A threonine on one helix of the target, a phage protein, sits between greasy side chains and acidic ones, offering hydrogen bonds to the first helix of a 67-residue minibinder. All structures and outcomes here are computed, and none comes from a measurement.

The target: MSRNIENTRIDKAEYKRIMTNRINEVLESEKGTDFNALIFKGYIEKNGANNLVLSLNQEGHRVITPYGTRKWLTTDIREWVLREENQKNINKDLADIVITMINYTGKASFEQRLFRSMKKVFKL

The starting binder: MSGETDPEKLIRALIRINARFVVAMKKPPPDGMTRKEFALSILDELEKDAAPRPAAFIRRLKAAIRQ

Folding the sequences together gives this model.
């Protein structure tokens, strides 16, 4: 049966399969090995900001501040990803996925997680 | 590219819309505009070029924001 053109709901299992396929495609398409690529690809490859931060710190990467250097925090990942200049030199679809995933929480449907994410940004 | 199913197209479009919205909302609202009004204006722009299904999602979101 044809889907209603106005219906944006997507089954969770179908969403998961589609997202897995897309993630693999964009990771393969991004050939960069610079630090910016390390962050964007690493967010996915390390399965989240916590694991990415641990990996960065373990490899000796540090945040440079006016007061010296410090270890990376998960908030630094979010700030890096949301900075437009960092998005310019990365595959656009990869950036879109990471930006979207960084705002996801819970196990609701894709539409619901996306909806919740966008409401958060509004600070309503 | 070629051969992308309707659900795949929808998910890609919704991801793009979310990402563009999130990035746009990092900027302060123009003078004289509330943050709510700014959000609605950005969604209006995103809706203009959206395919029917993503556009329906945007309309639902705008309705929720207006409440």
């Amino acid at each position: 049966m044809s889907r209603n053109i106005e219906n944006t709901r997507i089954d969770k299992a179908e969403y998961k399969r589609i997202m897995t396929n897309r993630i693999n495609e964009v990771l393969e398409s991004e050939k960069g090995t610079d630090f910016n690529a390390l962050i964007f690809k690493g967010y996915i490859e390390k399965n989240g900001a916590n694991n990415l931060v641990l990996s960065l710190n373990q490899e000796g990467h540090r945040v440079i501040t006016p007061y010296g250097t410090r270890k990376w925090l998960t908030t630094d990942i979010r700030e890096w990803v949301l900075r437009e200049e960092n998005q310019k030199n990365i595959n656009k679809d990869l950036a879109d996925i990471v930006i979207t995933m960084i705002n996801y929480t819970g196990k609701a449907s894709f539409e619901q997680r996306l909806f919740r994410s966008m409401k958060k940004v509004f600070k309503l | 590219m070629s051969g992308e199913t309707d659900p795949e197209k929808l998910i890609r479009a919704l991801i793009r819309i979310n990402a563009r919205f999130v990035v746009a909302m990092k900027k302060p609202p123009p003078d004289g505009m509330t943050r709510k009004e700014f959000a609605l204006s950005i969604l209006d722009e995103l809706e203009k070029d959206a395919a029917p299904r993503p556009a329906a999602f945007i309309r639902r979101l705008k309705a929720a924001i207006r409440q």

Substitutions are always in the binder, and each mutant is compared with its parent, the best design so far.

Could I15A+A64E boost predicted affinity for the target? No, it is predicted to weaken binding sharply, and no reliable pose emerges. Binder I15 rests on target M19, D96 and I97, with a backbone hydrogen bond to the threonine, T100. Alanine probably leaves a hollow there, though the change at A64, which has no steady contact, could contribute.

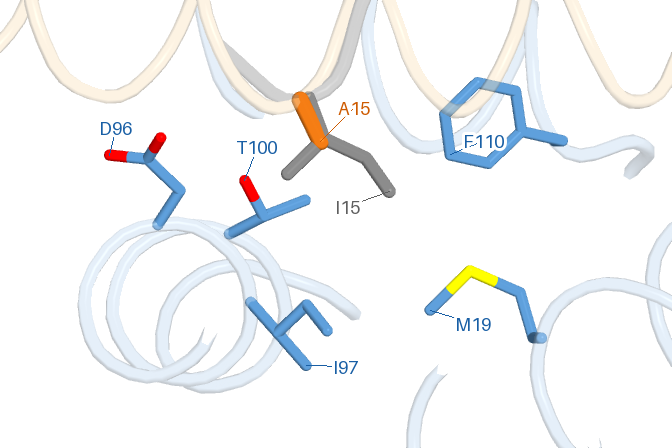
I15A among target M19, I97 and T100, with the old side chain gray, the new one orange and target residues blue. The close-ups each come from a single predicted structure, whose polar contacts are dashed; the text goes by what most predictions agree on, which may be fewer bonds.

What happens when the binder carries I11A+K36R? Predicted binding deteriorates badly, leaving no trustworthy pose. Binder I11 nestles among target I10, Y15, I18 and M19, an oily patch that a methyl group can hardly cover. That seems a likelier cause than the conservative swap at K36, which has no lasting contact.

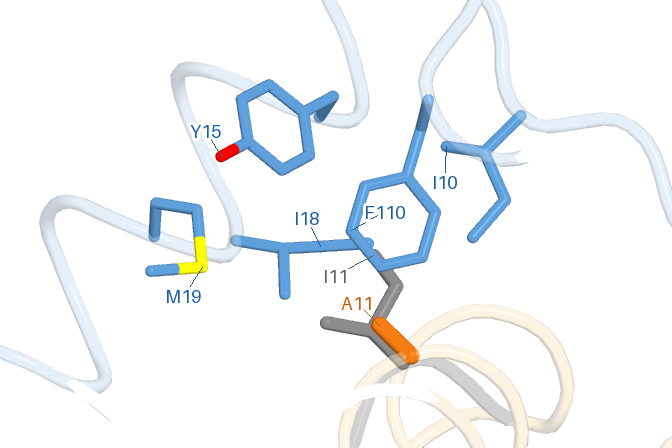
I11A beside target I10, Y15, I18 and M19.

Does E4D+E8R+P52M reduce predicted binding? Yes, greatly, and the binder cannot be placed with confidence. Of these positions only E8 steadily touches the target, at I18. Reversing its charge may be costly, but so may replacing P52 in helix 3, and the contacts cannot settle it.

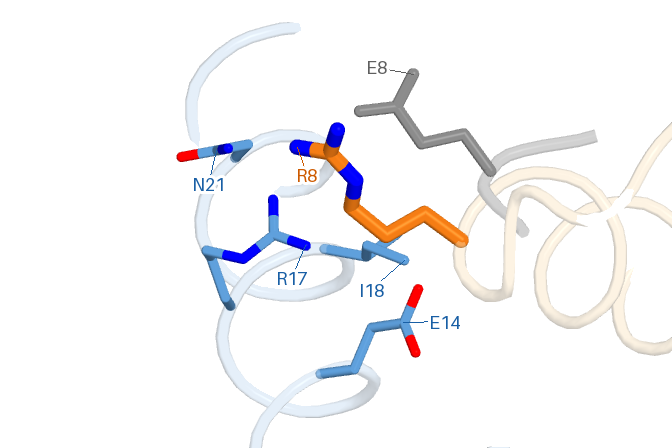
E8R near target E14, R17 and I18.

Could K26R+L61Y strengthen modelled binding? Yes, it likely does, and this mutant becomes the parent. Binder K26 forms a salt bridge with target E79, whereas R26 lies against L82, close to the like charge of R78. Position 61 only grazes target F122 before and after. Binder V22 also gains contact with target N103, and R60 leans on T8, but none of this clearly explains the improvement.

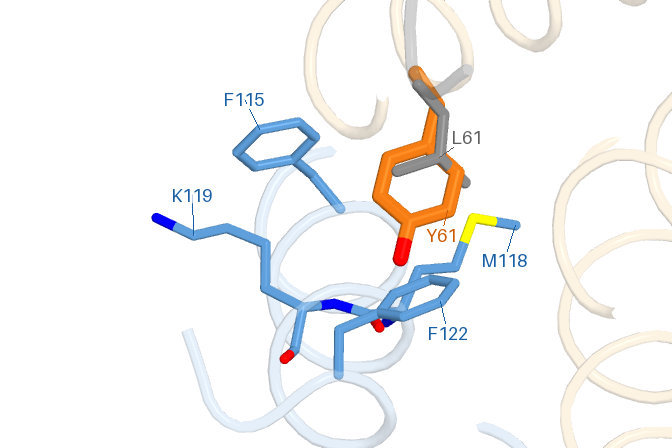
L61Y near target F115, M118 and F122.

What happens to binding with R12M+V22M+Y61V? It is predicted to improve, making this the new parent. Binder R12 sits near target R22, positive against positive, while neutral M12 packs against R22, D93 and I97, and binder E8 now forms a salt bridge with R22. The longer M22 keeps target I99 and N103 and adds L82 and V121. V61 settles on target F115 and M118, where tyrosine only brushes F122. Less repulsion and fuller hydrophobic packing plausibly share the credit.

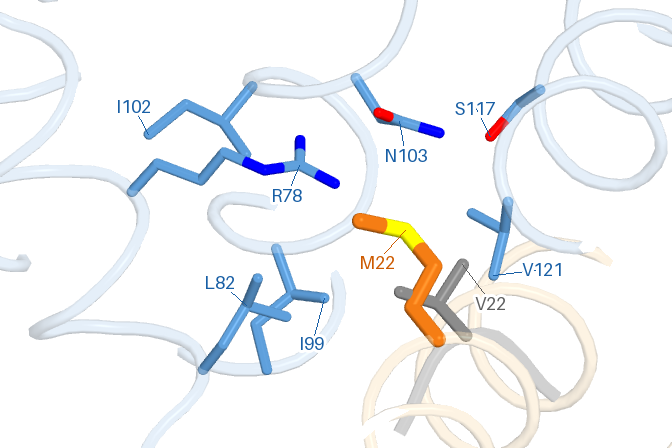
V22M among target L82, I99, N103 and V121.

Is I15K+R16D expected to weaken binding? Yes, the predicted loss is large, and the binder takes a different pose. In the parent, I15 is surrounded by target M19, D96, I97, T100 and F110, and R16 leans on D96. Neither replacement keeps a steady contact. Lysine would bring charge into a largely oily pocket, and aspartate would face another acid, so both are suspect.

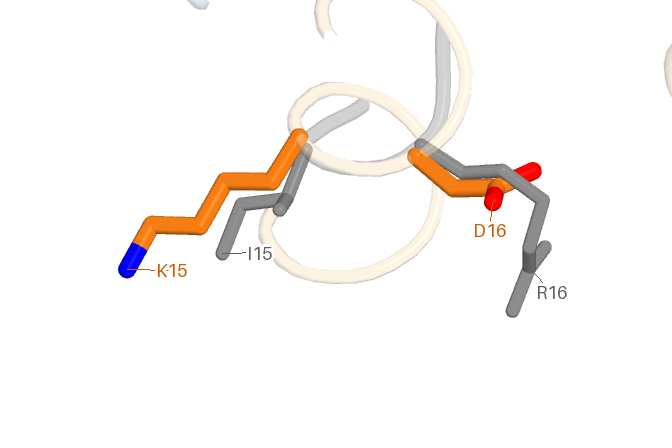
I15K and R16D, with the old binder laid onto the new pose and no target residue near enough to draw.

Could I11L+L14F+M22V raise computed affinity? No, it is expected to lower it. Binder L11 keeps most of isoleucine's neighbors but loses target F110, and F14 gives up leucine's contact with that same ring. V22 falls short of target L82 and V121. Every replacement is hydrophobic, which suggests that shape and reach matter too.

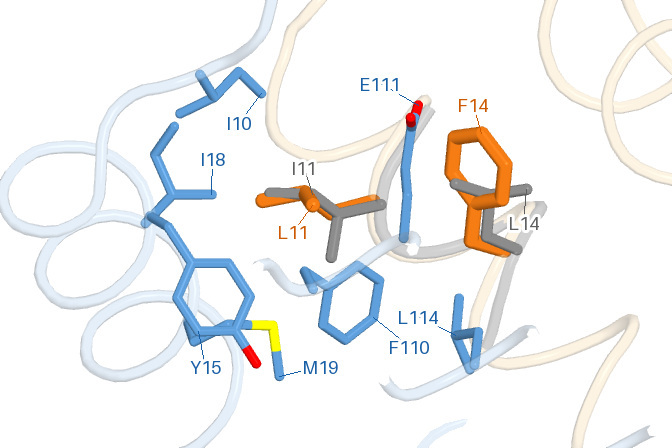
I11L and L14F near target Y15, M19 and F110.

What follows from I15E+N18P+R53H? Modelled binding deteriorates severely, with no dependable pose. Glutamate puts an acid where binder I15 meets target M19, F110 and the acidic D96. Proline removes N18's hydrogen bonds to target T100 and S117 and may kink helix 1. R53 merely skims target N7 and R9, so it seems the least likely cause.

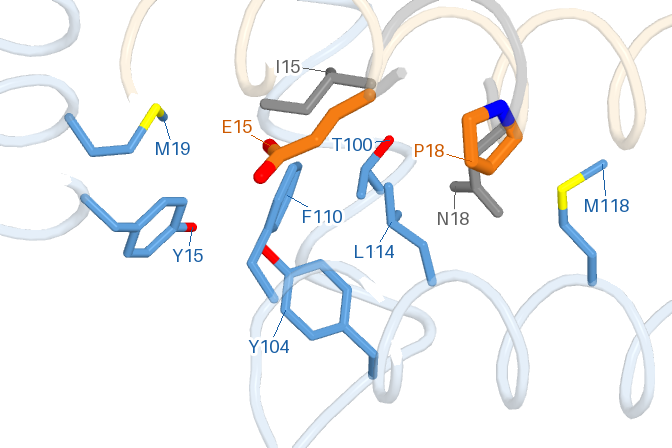
I15E and N18P near target M19, T100 and L114.

Does R16M+F57Y reduce modelled binding? Yes, it is predicted to fall steeply, and the pose becomes uncertain. Methionine removes binder R16's positive charge beside target D96, although it also ends a possible repulsion from K92. F57 lies on target L114, F115 and M118, where tyrosine's hydroxyl may lack room or a partner. Either change could be responsible.

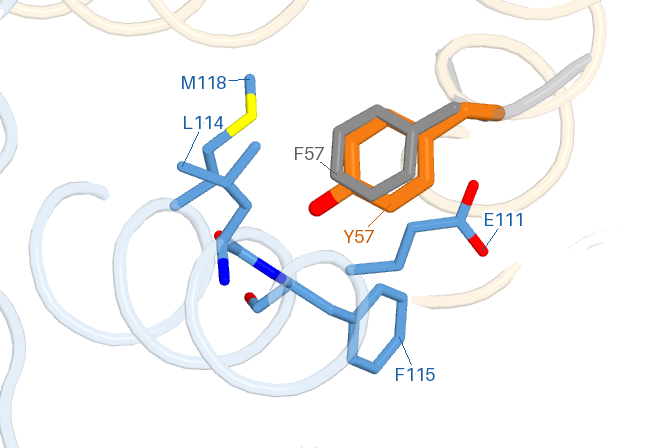
F57Y beside target L114, F115 and M118.

Could I15A+V61P+I65V tighten predicted binding? No, it is expected to become far weaker, and no convincing pose is found. Alanine again shortens the binder's central I15. Proline may distort helix 3 where V61 meets target F115 and M118, and valine trims I65 where it touches F122. I15A has now featured in two heavy losses, though never alone.

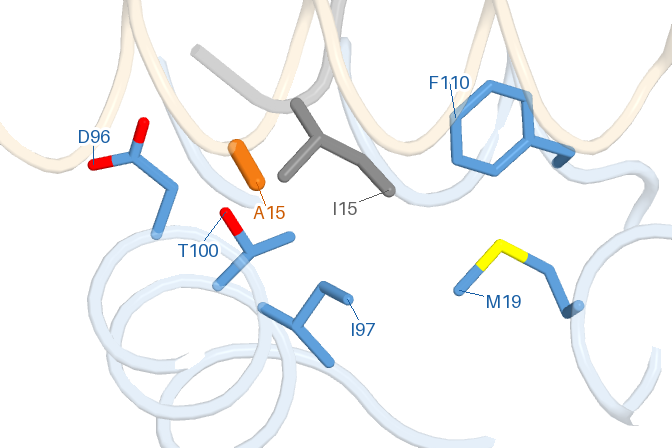
I15A among target M19, D96, I97, T100 and F110.

What happens when the binder carries A19G+R35F? Computed binding suffers greatly. Binder A19 fits against target D96 and I99, which glycine scarcely reaches, and glycine also tends to loosen helices. R35 donates hydrogen bonds to the backbone of target V121 and F122. Phenylalanine rests on F122 but cannot supply those bonds.

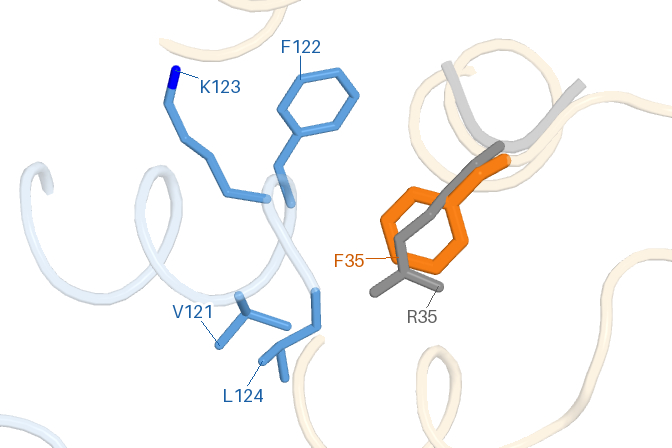
R35F near target V121, F122 and L124.

Is L43V+I65Y predicted to weaken binding? Yes, it is. Binder L43's faint contact with target M118 disappears, and Y65 no longer holds F122 as isoleucine does, perhaps because the ring fits poorly. In helix 1, binder I17 and N18 also lose touch with M118, and R20 loses its hydrogen bond to target Q87.

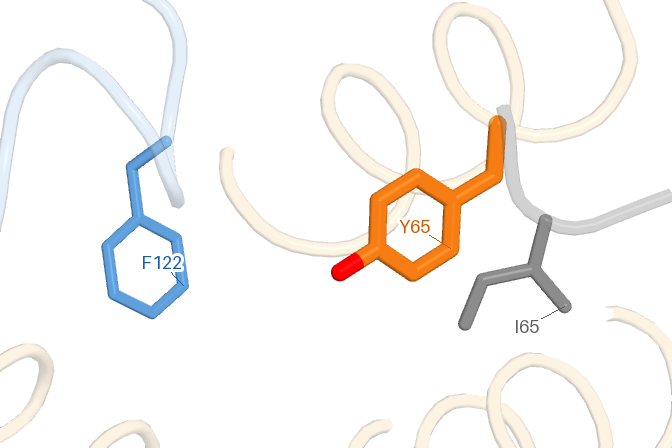
I65Y beside target F122.

Could R26Y+K27R+L43V boost modelled affinity? No, binding is expected to stay about level, and the parent is kept. In this parent R26 makes a salt bridge with target E79 and touches L82, and tyrosine lies against both without the charge. R27 preserves lysine's salt bridge to target E84, while V43 still grazes M118. L43V thus appears tolerable, which points tentatively to I65Y in the previous mutant.

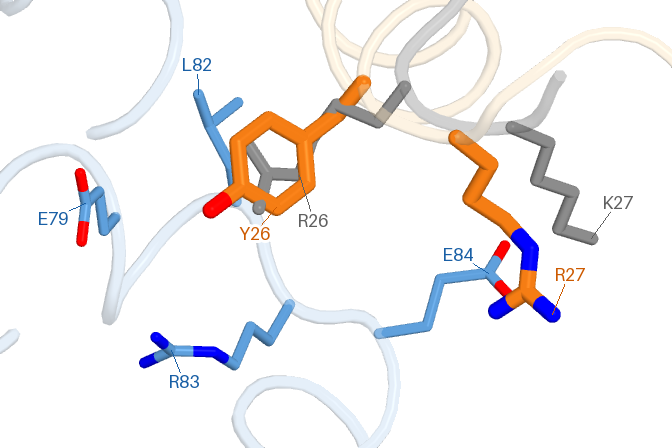
R26Y and K27R near target E79, L82 and E84.

What does N18D+M22K+R26K do to binding? It is predicted to worsen drastically, leaving no credible pose. Aspartate loses the donor group of binder N18, which bonds to target T100 and S117, and brings charge beside L114 and M118. K22 puts another charge where methionine meets target L82, I99 and V121. Burying these charges is a likelier problem than restoring the original lysine at 26.

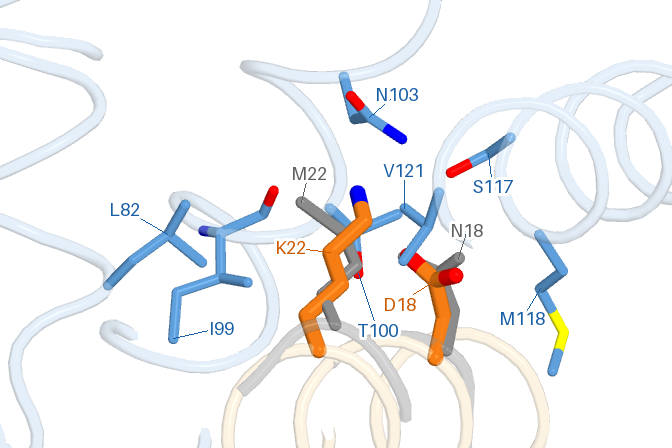
M22K and N18D among target I99, T100, S117 and V121.

Does M12F+L14F+N18S reduce computed binding? Yes, by a wide margin. Binder F12 keeps target R22 and I97 but loses D93, and F14 moves from F110 to L114. S18 still touches target T100 and L114, yet makes neither of asparagine's hydrogen bonds. Serine may simply be too short, though the bulky rings could share the blame.

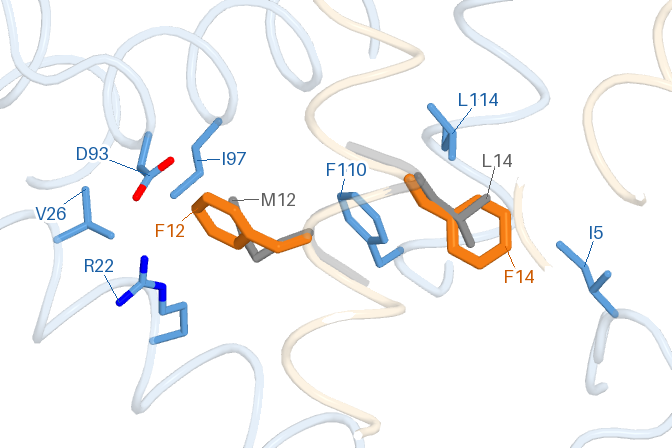
M12F and L14F near target R22, I97, F110 and L114.

Could N18R+R60M improve predicted binding? No, it is expected to reduce it, and the pose shifts. Binder R18 keeps the hydrogen bond to target S117 but only rests against T100, and trades L114 and M118 for V121. M60 reaches target I5, whereas arginine just brushes F115. The long side chain at 18 may nudge helix 1 aside, since binder L10, I17 and M22 also lose contacts.

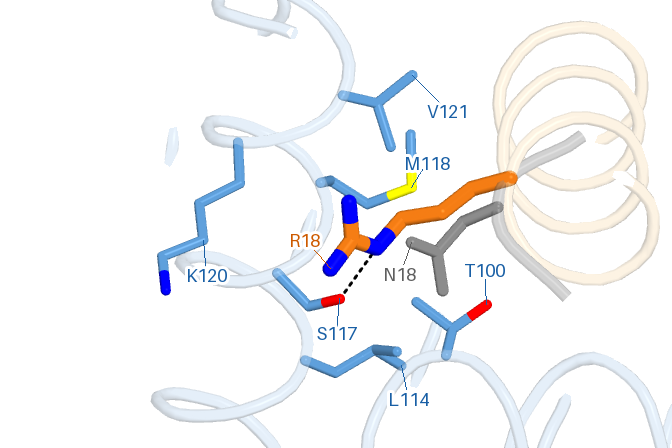
N18R among target T100, S117, M118 and V121.

The best design overall carries R12M+V22M+K26R+L61V. It has a confidently modelled interface and is predicted to bind far better than the starting binder.

Its sequence: MSGETDPEKLIMALIRINARFMVAMRKPPPDGMTRKEFALSILDELEKDAAPRPAAFIRRVKAAIRQ

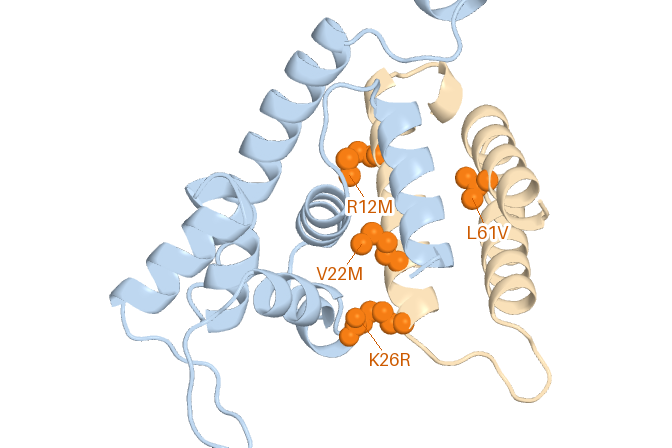
The final complex, with the target pale blue, the binder pale orange and side chains that differ from the start as orange spheres.

So what does this target want from a binder? Since substitutions always come in groups, single positions are judged by inference. The predictions favor a well-fitted hydrophobic face on helix 1: isoleucines at 11 and 15 and leucine at 14 around target M19 and F110, methionine at 12 beside R22 and I97, alanine at 19 against I99, and methionine at 22 spanning L82 and V121. On helix 3, they favor F57, V61 and I65 over the target's F115, M118 and F122.

Among polar residues, they favor asparagine at 18 for target T100 and S117, arginine at 35 for the backbone of V121 and F122, and probably E8 by R22 and R16 by D96. Binder positions 26, 27 and 43 look more forgiving. The predictions argue against shrinking 11, 15 or 19, placing charge at 15, 18 or 22, using aromatic rings at 14 or 65, and introducing proline within the contacting helices.